The target is a TPR repeat-containing protein from Cyanophyceae.

Target sequence: MAINEYTTAIAINPELAEAYSNRGIIYKAQGKLDLALADYNRALRLNPNYTEGYNNRGFLYGEQGKIDLAEADFNRALELNPNYANAYVGLGLVQMELKNTEAARTHLQKAQELSIAQGNTTLATKVANILQELP

Starting nanobody, numbered sequentially along the chain: QVQLVESGGGLVQAGGSLRLSCTASGRTFGIIFYAWFRQAPGKEREFLATVSASSSNTYYMDSVKGRFTISRDKGKNTVYLQMDSLKPEDTAVYYCTAQLSLWAQYDYWGQGTQVTVSS

Predicted starting complex, target first:
Amino acid sequence: MAINEYTTAIAINPELAEAYSNRGIIYKAQGKLDLALADYNRALRLNPNYTEGYNNRGFLYGEQGKIDLAEADFNRALELNPNYANAYVGLGLVQMELKNTEAARTHLQKAQELSIAQGNTTLATKVANILQELP
Amino acid sequence: QVQLVESGGGLVQAGGSLRLSCTASGRTFGIIFYAWFRQAPGKEREFLATVSASSSNTYYMDSVKGRFTISRDKGKNTVYLQMDSLKPEDTAVYYCTAQLSLWAQYDYWGQGTQVTVSS
């Protein structure tokens, strides 16, 4: 349903970066990671200052095990918006993959602080759970 | 795919107790966190409690800490919410959720079960 809606929007206006990014989210949820990546890349080509786009591609790269690429995208999202809590979660996860526990804790604590300040209870809870699992 | 089915809702008097269950089926092996949310009429969805599938560590919102207890039965792929000292303000649809990956940005949701607390 929603994927057809975004595909229609793209057919009408192929320059609509948000439509590609939104379709990419659905493709990722379906496990179609290559299609998701293609859509995220198109969205970022159309809008190189799209904070959410870098964040979303970073999480996709992380799921693919491409940790260096994920880190670059999260850093780019934070360059555009230093208070983007999800990107600090992403950097925390990057450091966990690299087995840098204290660096991971620092990023996750920042994500928690921002999530609480922004009223994002769902994200704050996920971060608290991750922090409790660190050695 | 993961399917979540909540049960155990119903009508209960203020001060009473109720136990909700959530049974997971499908590709459940990879679930890392379970959580309970609720949504009262006209209100936004509210997070309540979460439990780690591996460590069984828990976390509670202050509004329900001490009254609600989340737990799970690893052998049955079932998570529970024990609700004690219920108040009319606890009246809501209660939802179970599951997260399969730390890299995922979405959760699976059940259909919800109604809890009504009367005076």
């Amino acid at each position: 349903m929603a994927i057809n809606e975004y595909t229609t929007a793209i057919a009408i206006n192929p320059e609509l970066a948000e439509a590609y990014s939104n379709r990419g989210i659905i493709y990722k949820a379906q496990g179609k990671l290559d299609l998701a990546l293609a859509d995220y890349n198109r969205a970022l080509r159309l809008n190189p200052n799209y904070t959410e786009g870098y964040n979303n591609r970073g999480f996709l790269y992380g799921e693919q095990g491409k940790i260096d690429l994920a880190e670059a995208d999260f850093n780019r999202a934070l360059e555009l918006n230093p208070n983007y809590a999800n990107a600090y979660v992403g950097l925390g996860l990057v450091q966990m993959e690299l087995k840098n526990t204290e660096a991971a804790r620092t990023h996750l604590q920042k994500a928690q602080e921002l999530s609480i300040a922004q009223g994002n209870t769902t994200l704050a809870t996920k971060v608290a759970n991750i922090l409790q699992e660190l050695p | 795919q993961v399917q979540l089915v909540e049960s155990g809702g119903g009508l209960v008097q203020a001060g009473g107790s109720l136990r909700l269950s959530c049974t997971a089926s499908g590709r459940t092996f990879g679930i890392i966190f379970y959580a309970w949310f609720r949504q009262a009429p006209g209100k936004e969805r509210e997070f309540l409690a979460t439990v780690s599938a591996s460590s069984s560590n828990t976390y509670y919102m202050d509004s329900v800490k001490g009254r609600f207890t989340i737990s799970r039965d690893k052998g049955k792929n079932t998570v529970y919410l024990q609700m004690d000292s219920l108040k009319p303000e606890d009246t809501a649809v209660y939802y179970c959720t599951a997260q399969l990956s730390l890299w995922a940005q979405y959760d699976y949701w059940g259909q919800g079960t109604q809890v009504t607390v009367s005076s």

All structures and effects on binding described here come from modeling, and none has been tested by experiment.

The first variant combines W103I and Y106I in the nanobody's CDR3 and is predicted to weaken binding greatly. In the starting design, Trp103 lies against target Phe59, Gly62, Glu63, Phe74, Leu93 and Val94, and its backbone hydrogen-bonds to Lys28. The nanobody's Tyr106 rests on target Ala29 and bonds to its backbone. The variant cannot be placed reliably, but isoleucine is plausibly too small to cover tryptophan's broad, largely nonpolar site.

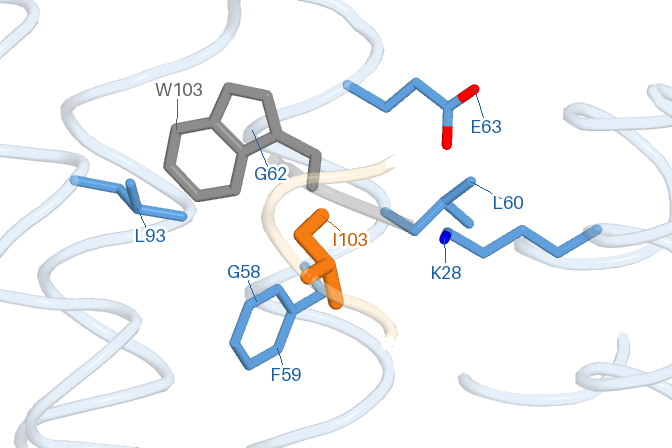
W103I is overlaid on the earlier pose near target Phe59, Gly62 and Leu93, with the old side chain gray, the new one orange and target residues blue. Only one of the repeated predictions is pictured each time, with dashes for its possible hydrogen bonds; the text follows the consensus of the predictions, so the two can differ.

F33W in CDR1 with S54T in CDR2 leaves predicted binding essentially unchanged. The larger ring at 33 keeps phenylalanine's contact with target Asn129 and adds Ile130, while threonine, like serine, only grazes target Glu133. The starting design remains the current lead.

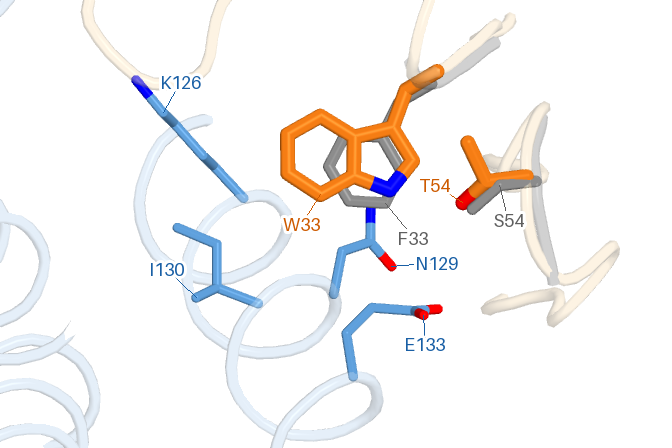
F33W and S54T are shown with target Lys126, Asn129, Ile130 and Glu133.

A variant carrying S54H, W103M and Y106I ranks far worse. Its binding mode is uncertain, so the new contacts are unknown. Ser54 had little contact to lose, which directs suspicion toward CDR3, where a flexible methionine offers much less flat surface than tryptophan.

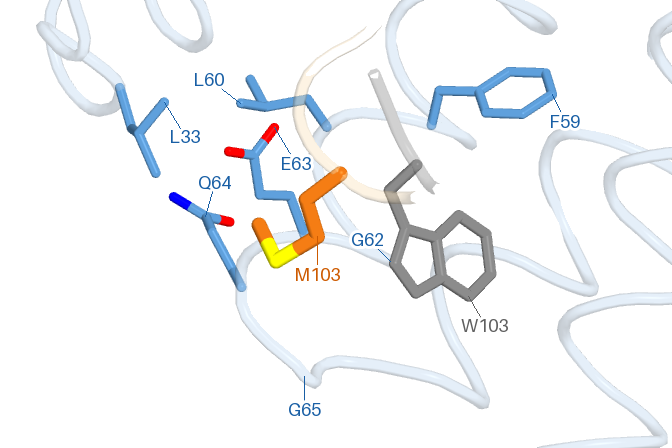
W103M is superimposed on the earlier pose beside target Phe59, Gly62 and Glu63.

Together, F33L, S55V and Q105L are predicted to diminish binding. They remove the ring that meets target Asn129, the hydroxyl that bonds to target Glu133 and the amide that bonds to target Asn56. Aliphatic side chains cannot supply these hydrogen bonds, although without a dependable model of the complex the cause stays open.

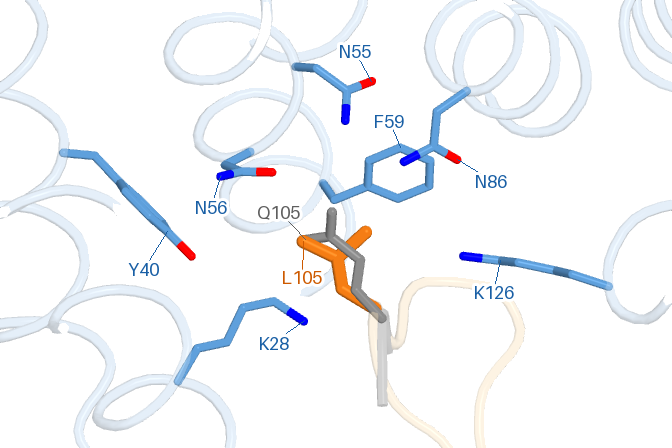
Q105L appears among target Tyr40, Asn55, Asn56 and Phe59.

The combination of G30S, L102Y and Y106I is predicted to strengthen binding greatly. Tyr102 keeps leucine's contacts with target Leu93 and Ile130 and extends to Met96, a nonpolar patch well suited to an aromatic ring. Ile106 gives up the hydrogen bond to target Ala29 but packs against both that residue and Ile25. Position 30 in CDR1 makes no lasting contact before or after. Elsewhere, the nanobody's Tyr59 reaches target Thr125, and its Ser101 bonds to target Glu63. This variant becomes the current lead, and all three replacements carry forward.

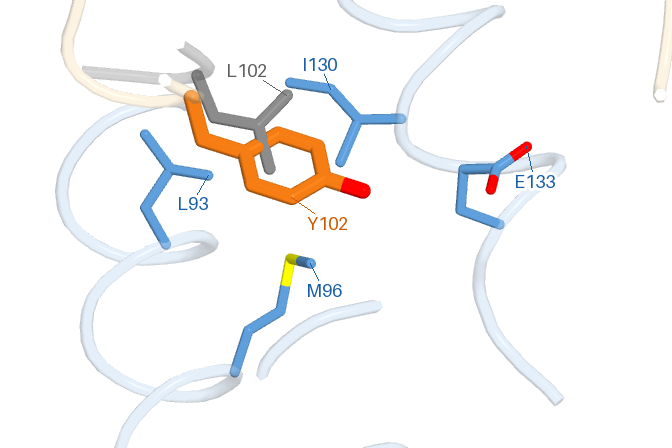
L102Y is shown with target Leu93, Met96, Ile130 and Glu133.

With N57H, T58K and W103M, the next variant ranks far worse. In the current lead, Asn57 and the backbone of Thr58, both in CDR2, hydrogen-bond to target Gln132, and Trp103 also bonds to the backbone of target Gly62. No trustworthy pose emerges for the variant. Methionine lacks both the ring and its NH donor, but the CDR2 replacements may share responsibility.

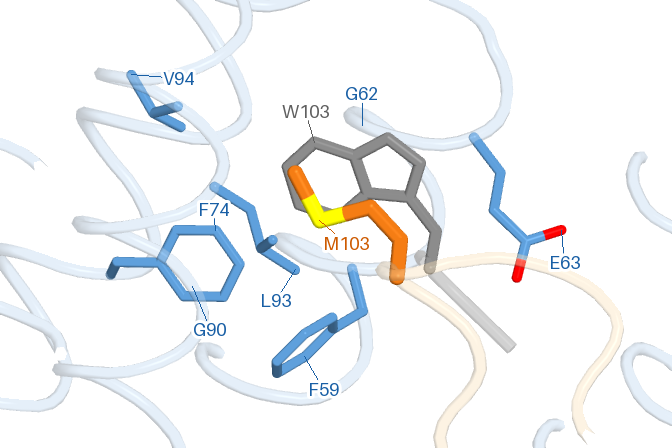
W103M is drawn with target Phe59, Gly62, Phe74, Leu93 and Val94.

Introducing Y59Q, W103V and Q105N sharply diminishes predicted binding. The nanobody loses the tyrosine that lies across target Thr125 and Ala128, along with most of the bulk at 103. Asparagine may also be too short to reach target Asn56 as Gln105 does. These remain inferences, since the variant's position on the target is unresolved.

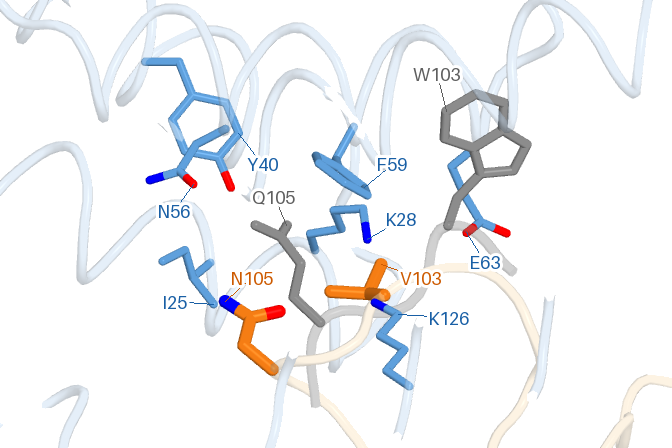
W103V and Q105N are laid onto the earlier pose near target Lys28, Asn56, Phe59 and Glu63.

The replacements N57E, Y102S and Y108H are predicted to weaken binding severely. Ser102 still touches target Leu93 but falls short of Met96 and Ile130. Glu57 loses asparagine's bond to the backbone of target Gln132, perhaps because its charge is unwelcome near Glu133. In CDR3, histidine at 108 gives up only a glancing contact with target Ala29.

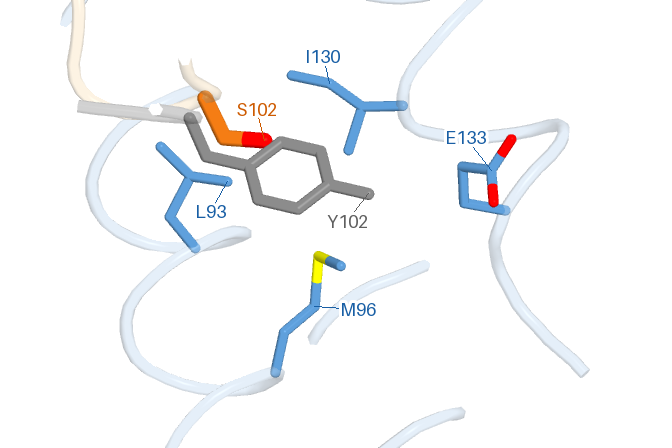
Y102S is shown beside target Leu93, Met96 and Ile130.

Y102L alone, which restores the starting residue, ranks far worse than the current lead. Leucine holds target Leu93 and Ile130 but misses Met96, and the nanobody's Asn57 loses its bond to the backbone of target Gln132. This single replacement isolates tyrosine's value: nonpolar character alone appears insufficient, and the ring's size and reach probably matter.

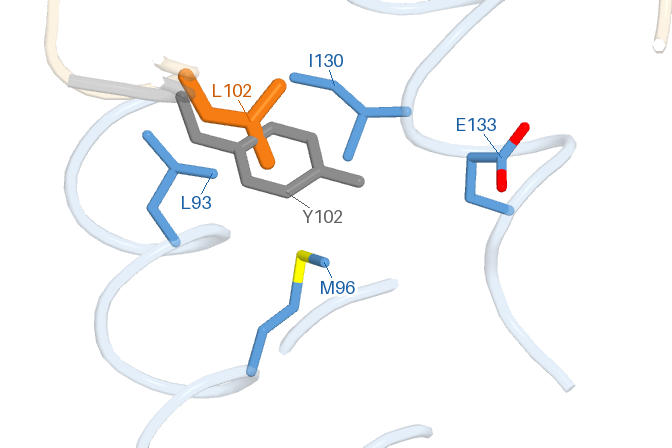
Y102L appears with target Leu93, Met96, Ile130 and Glu133.

For S55T, Y59F and Y102G together, the prediction is much weaker binding. Thr55 preserves the bond to target Glu133, but the nanobody's Phe59 leaves target Thr125 and Ala128 and just brushes Gln132. Glycine at 102 has no side chain to cover the nonpolar patch and scarcely meets target Phe59 and Leu93. The nanobody's Asn57 and Ser101 lose their bonds to target Gln132 and Glu63, and a new contact from its Gln99 to target Lys126 does not compensate.

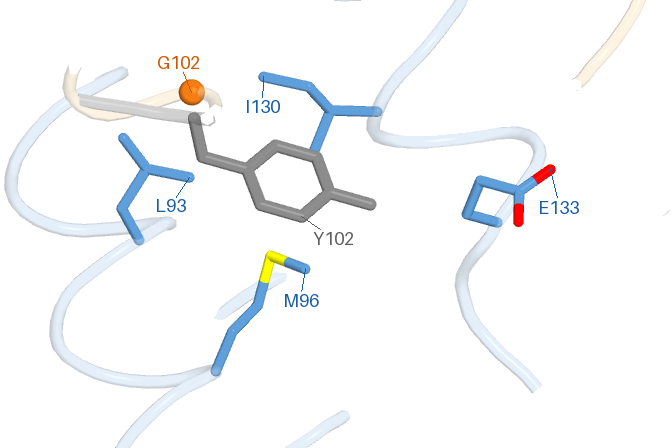
Y102G is shown with target Leu93, Met96 and Ile130.

A variant with F33L, S55R and I106Y is predicted to diminish binding greatly. Leu33 retains target Asn129 but loses Glu133. Despite its opposite charge, Arg55 merely rests against that glutamate, where serine formed a hydrogen bond. Tyr106 finds no stable contact in place of isoleucine's packing on target Ile25 and Ala29. New bonds form from Ser54 to target Glu133 and from the Tyr102 backbone to target Lys126, but CDR3 loses its bonds to target Asn56, Gly62 and Glu63, suggesting that the loop sits differently.

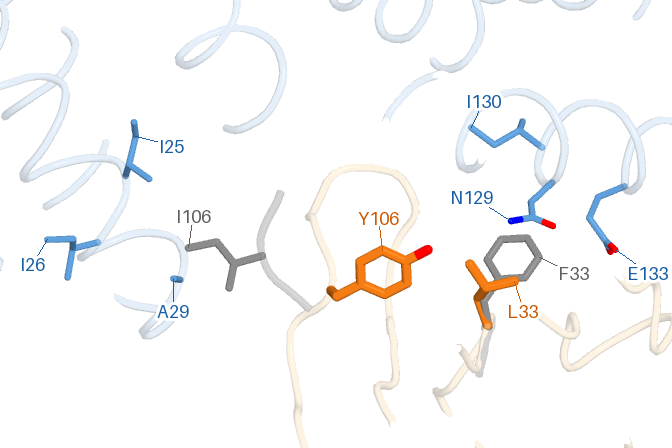
F33L and I106Y are drawn with target Ile25, Ala29, Asn129 and Glu133.

The single CDR2 replacement S52E ranks far worse. Serine hydrogen-bonds to target Glu133, whereas glutamate presses a second negative charge against it. Repulsion and added bulk probably displace the loop, since the nanobody's Ser55 and Asn57 lose their bonds to target Glu133 and Gln132, and its Tyr59 comes away from target Thr125.

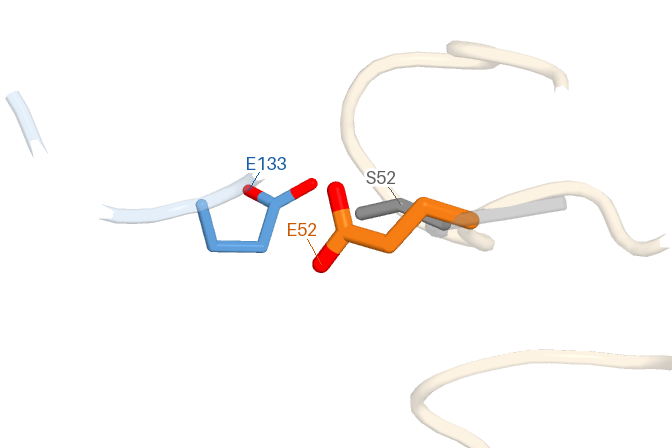
S52E is shown next to target Glu133.

Changing three consecutive CDR3 residues, with S101N, Y102R and W103F, is predicted to weaken binding greatly. These positions had supplied the bond to target Glu63 and much of the nonpolar packing. Phenylalanine is aromatic, but it is smaller than tryptophan and has no side-chain donor. The modeled placement is too uncertain to show which replacement matters most.

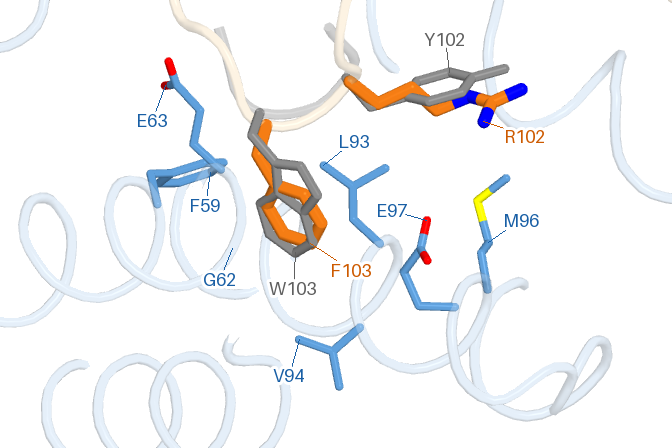
W103F and Y102R appear among target Phe59, Gly62, Leu93, Val94 and Met96.

The set F33W, Y102R and Y108A ranks worse. Arginine's long chain still reaches target Leu93 and Met96, though not Ile130. It forms a salt bridge with target Glu133, and its backbone bonds to Lys126. Trp33 also bonds to target Glu133 while leaving Asn129, and Ala108 makes no persistent contact. Meanwhile, the nanobody's Ser52 and Ser55 lose their bonds to target Glu133, and its Asn57 loses the bond to Gln132. The glutamate's new partners may simply displace the old ones.

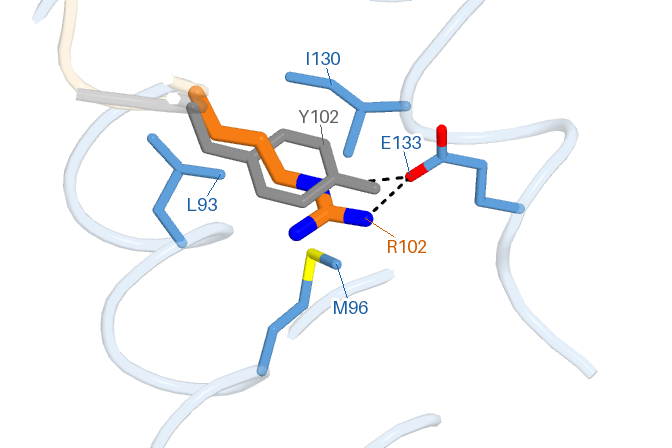
Y102R is drawn with target Leu93, Met96, Ile130 and Glu133.

On its own, I32V in CDR1 is predicted to boost binding. Neither side chain touches the target consistently. The neighboring Phe33 gains contact with target Ile130, while the nanobody's Tyr59 loses target Thr125. The smaller residue may let CDR1 settle differently, but the contacts give no firm explanation. Val32 is kept in the current lead.

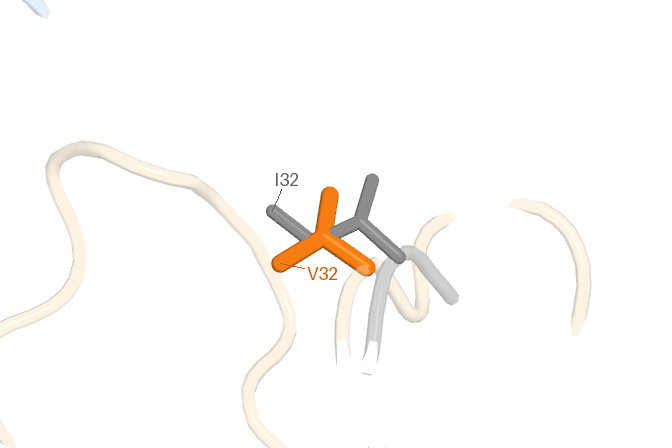
I32V is shown with no target residue close enough to be drawn.

Combining T58N, Y59S and Q105L weakens predicted binding. Position 58 keeps its backbone bond to target Gln132, and Ser59 trades tyrosine's packing on target Ala128 and Gln132 for a hydrogen bond to the latter. Leu105 lies against target Ile25, Asn56 and Phe59 but cannot bond to Asn56 as glutamine does. The nanobody's Phe33 shifts from target Ile130 and Glu133 to Lys126, its framework Phe37 meets target Thr121 and Thr122, and its Ser101 releases target Glu63. The added nonpolar contact apparently fails to offset these losses.

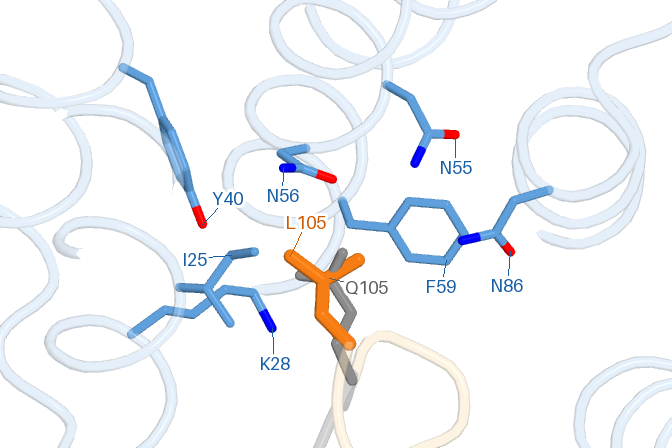
Q105L is shown among target Ile25, Tyr40, Asn56 and Phe59.

The pair Y34T and S52A is predicted to strengthen binding. Position 34 in CDR1 has no sustained target contact with either residue, and Ala52 gives up serine's bond to target Glu133, now only skimming it. The nanobody's Tyr59 regains target Thr125, and Tyr102 picks up packing against target Met96. Smaller side chains may ease the seating of the loops, though neither replacement can be credited separately. Both carry forward.

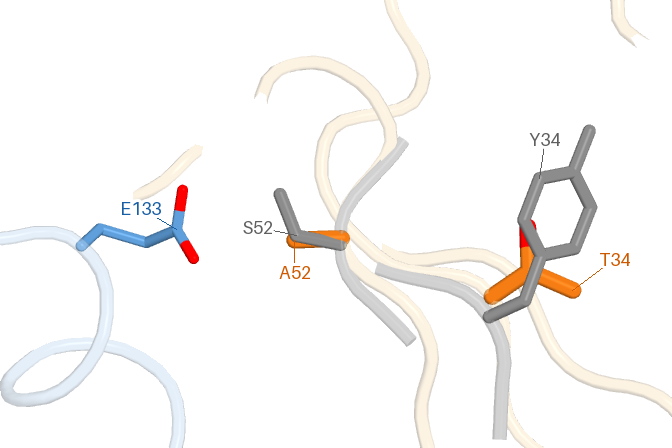
S52A and Y34T are shown with target Glu133.

This variant is the best design overall. It carries G30S, I32V, Y34T, S52A, L102Y and Y106I, ranks far better than the start and has a confidently modeled interface.

Final sequence: QVQLVESGGGLVQAGGSLRLSCTASGRTFSIVFTAWFRQAPGKEREFLATVAASSSNTYYMDSVKGRFTISRDKGKNTVYLQMDSLKPEDTAVYYCTAQLSYWAQIDYWGQGTQVTVSS

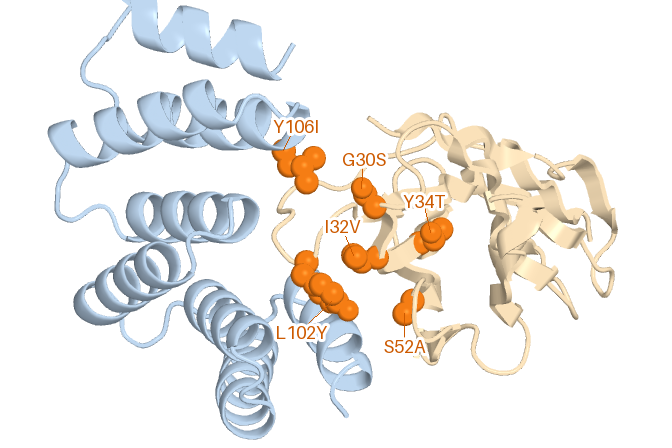
The whole final complex shows the target in pale blue, the nanobody in pale orange and the side chains that differ from the start as orange spheres.

The predictions favor a binder that covers the nonpolar surface of this target's helices with two large CDR3 aromatics. Tyr102 spans target Leu93, Met96 and Ile130, and its advantage over leucine is directly isolated. Trp103 fills the site around target Phe59, Gly62, Phe74, Leu93 and Val94. Every variant lacking it ranks far worse, although each also contains other replacements. Beside this pair, the favored designs place an aliphatic Ile106 against target Ile25, Ile26 and Ala29, with polar Ser101 and Gln105 bonding to target Glu63 and Asn56.

Along the target's last helix, the models favor aromatic packing from the nanobody's Phe33, Phe47 and Tyr59, together with neutral hydrogen-bonding groups: Thr50 for target Asn129, Ser55 and Asn57 for Glu133, and Asn57 and the Thr58 backbone for Gln132. Nanobody position 52 appears to need a small, uncharged residue more than a hydrogen bond, and the best design also has smaller residues at 32 and 34, away from direct contact. The predictions argue against shrinking the side chains at 102 or 103, placing an acid next to target Glu133, or pursuing a salt bridge to that glutamate at the expense of the CDR2 hydrogen bonds.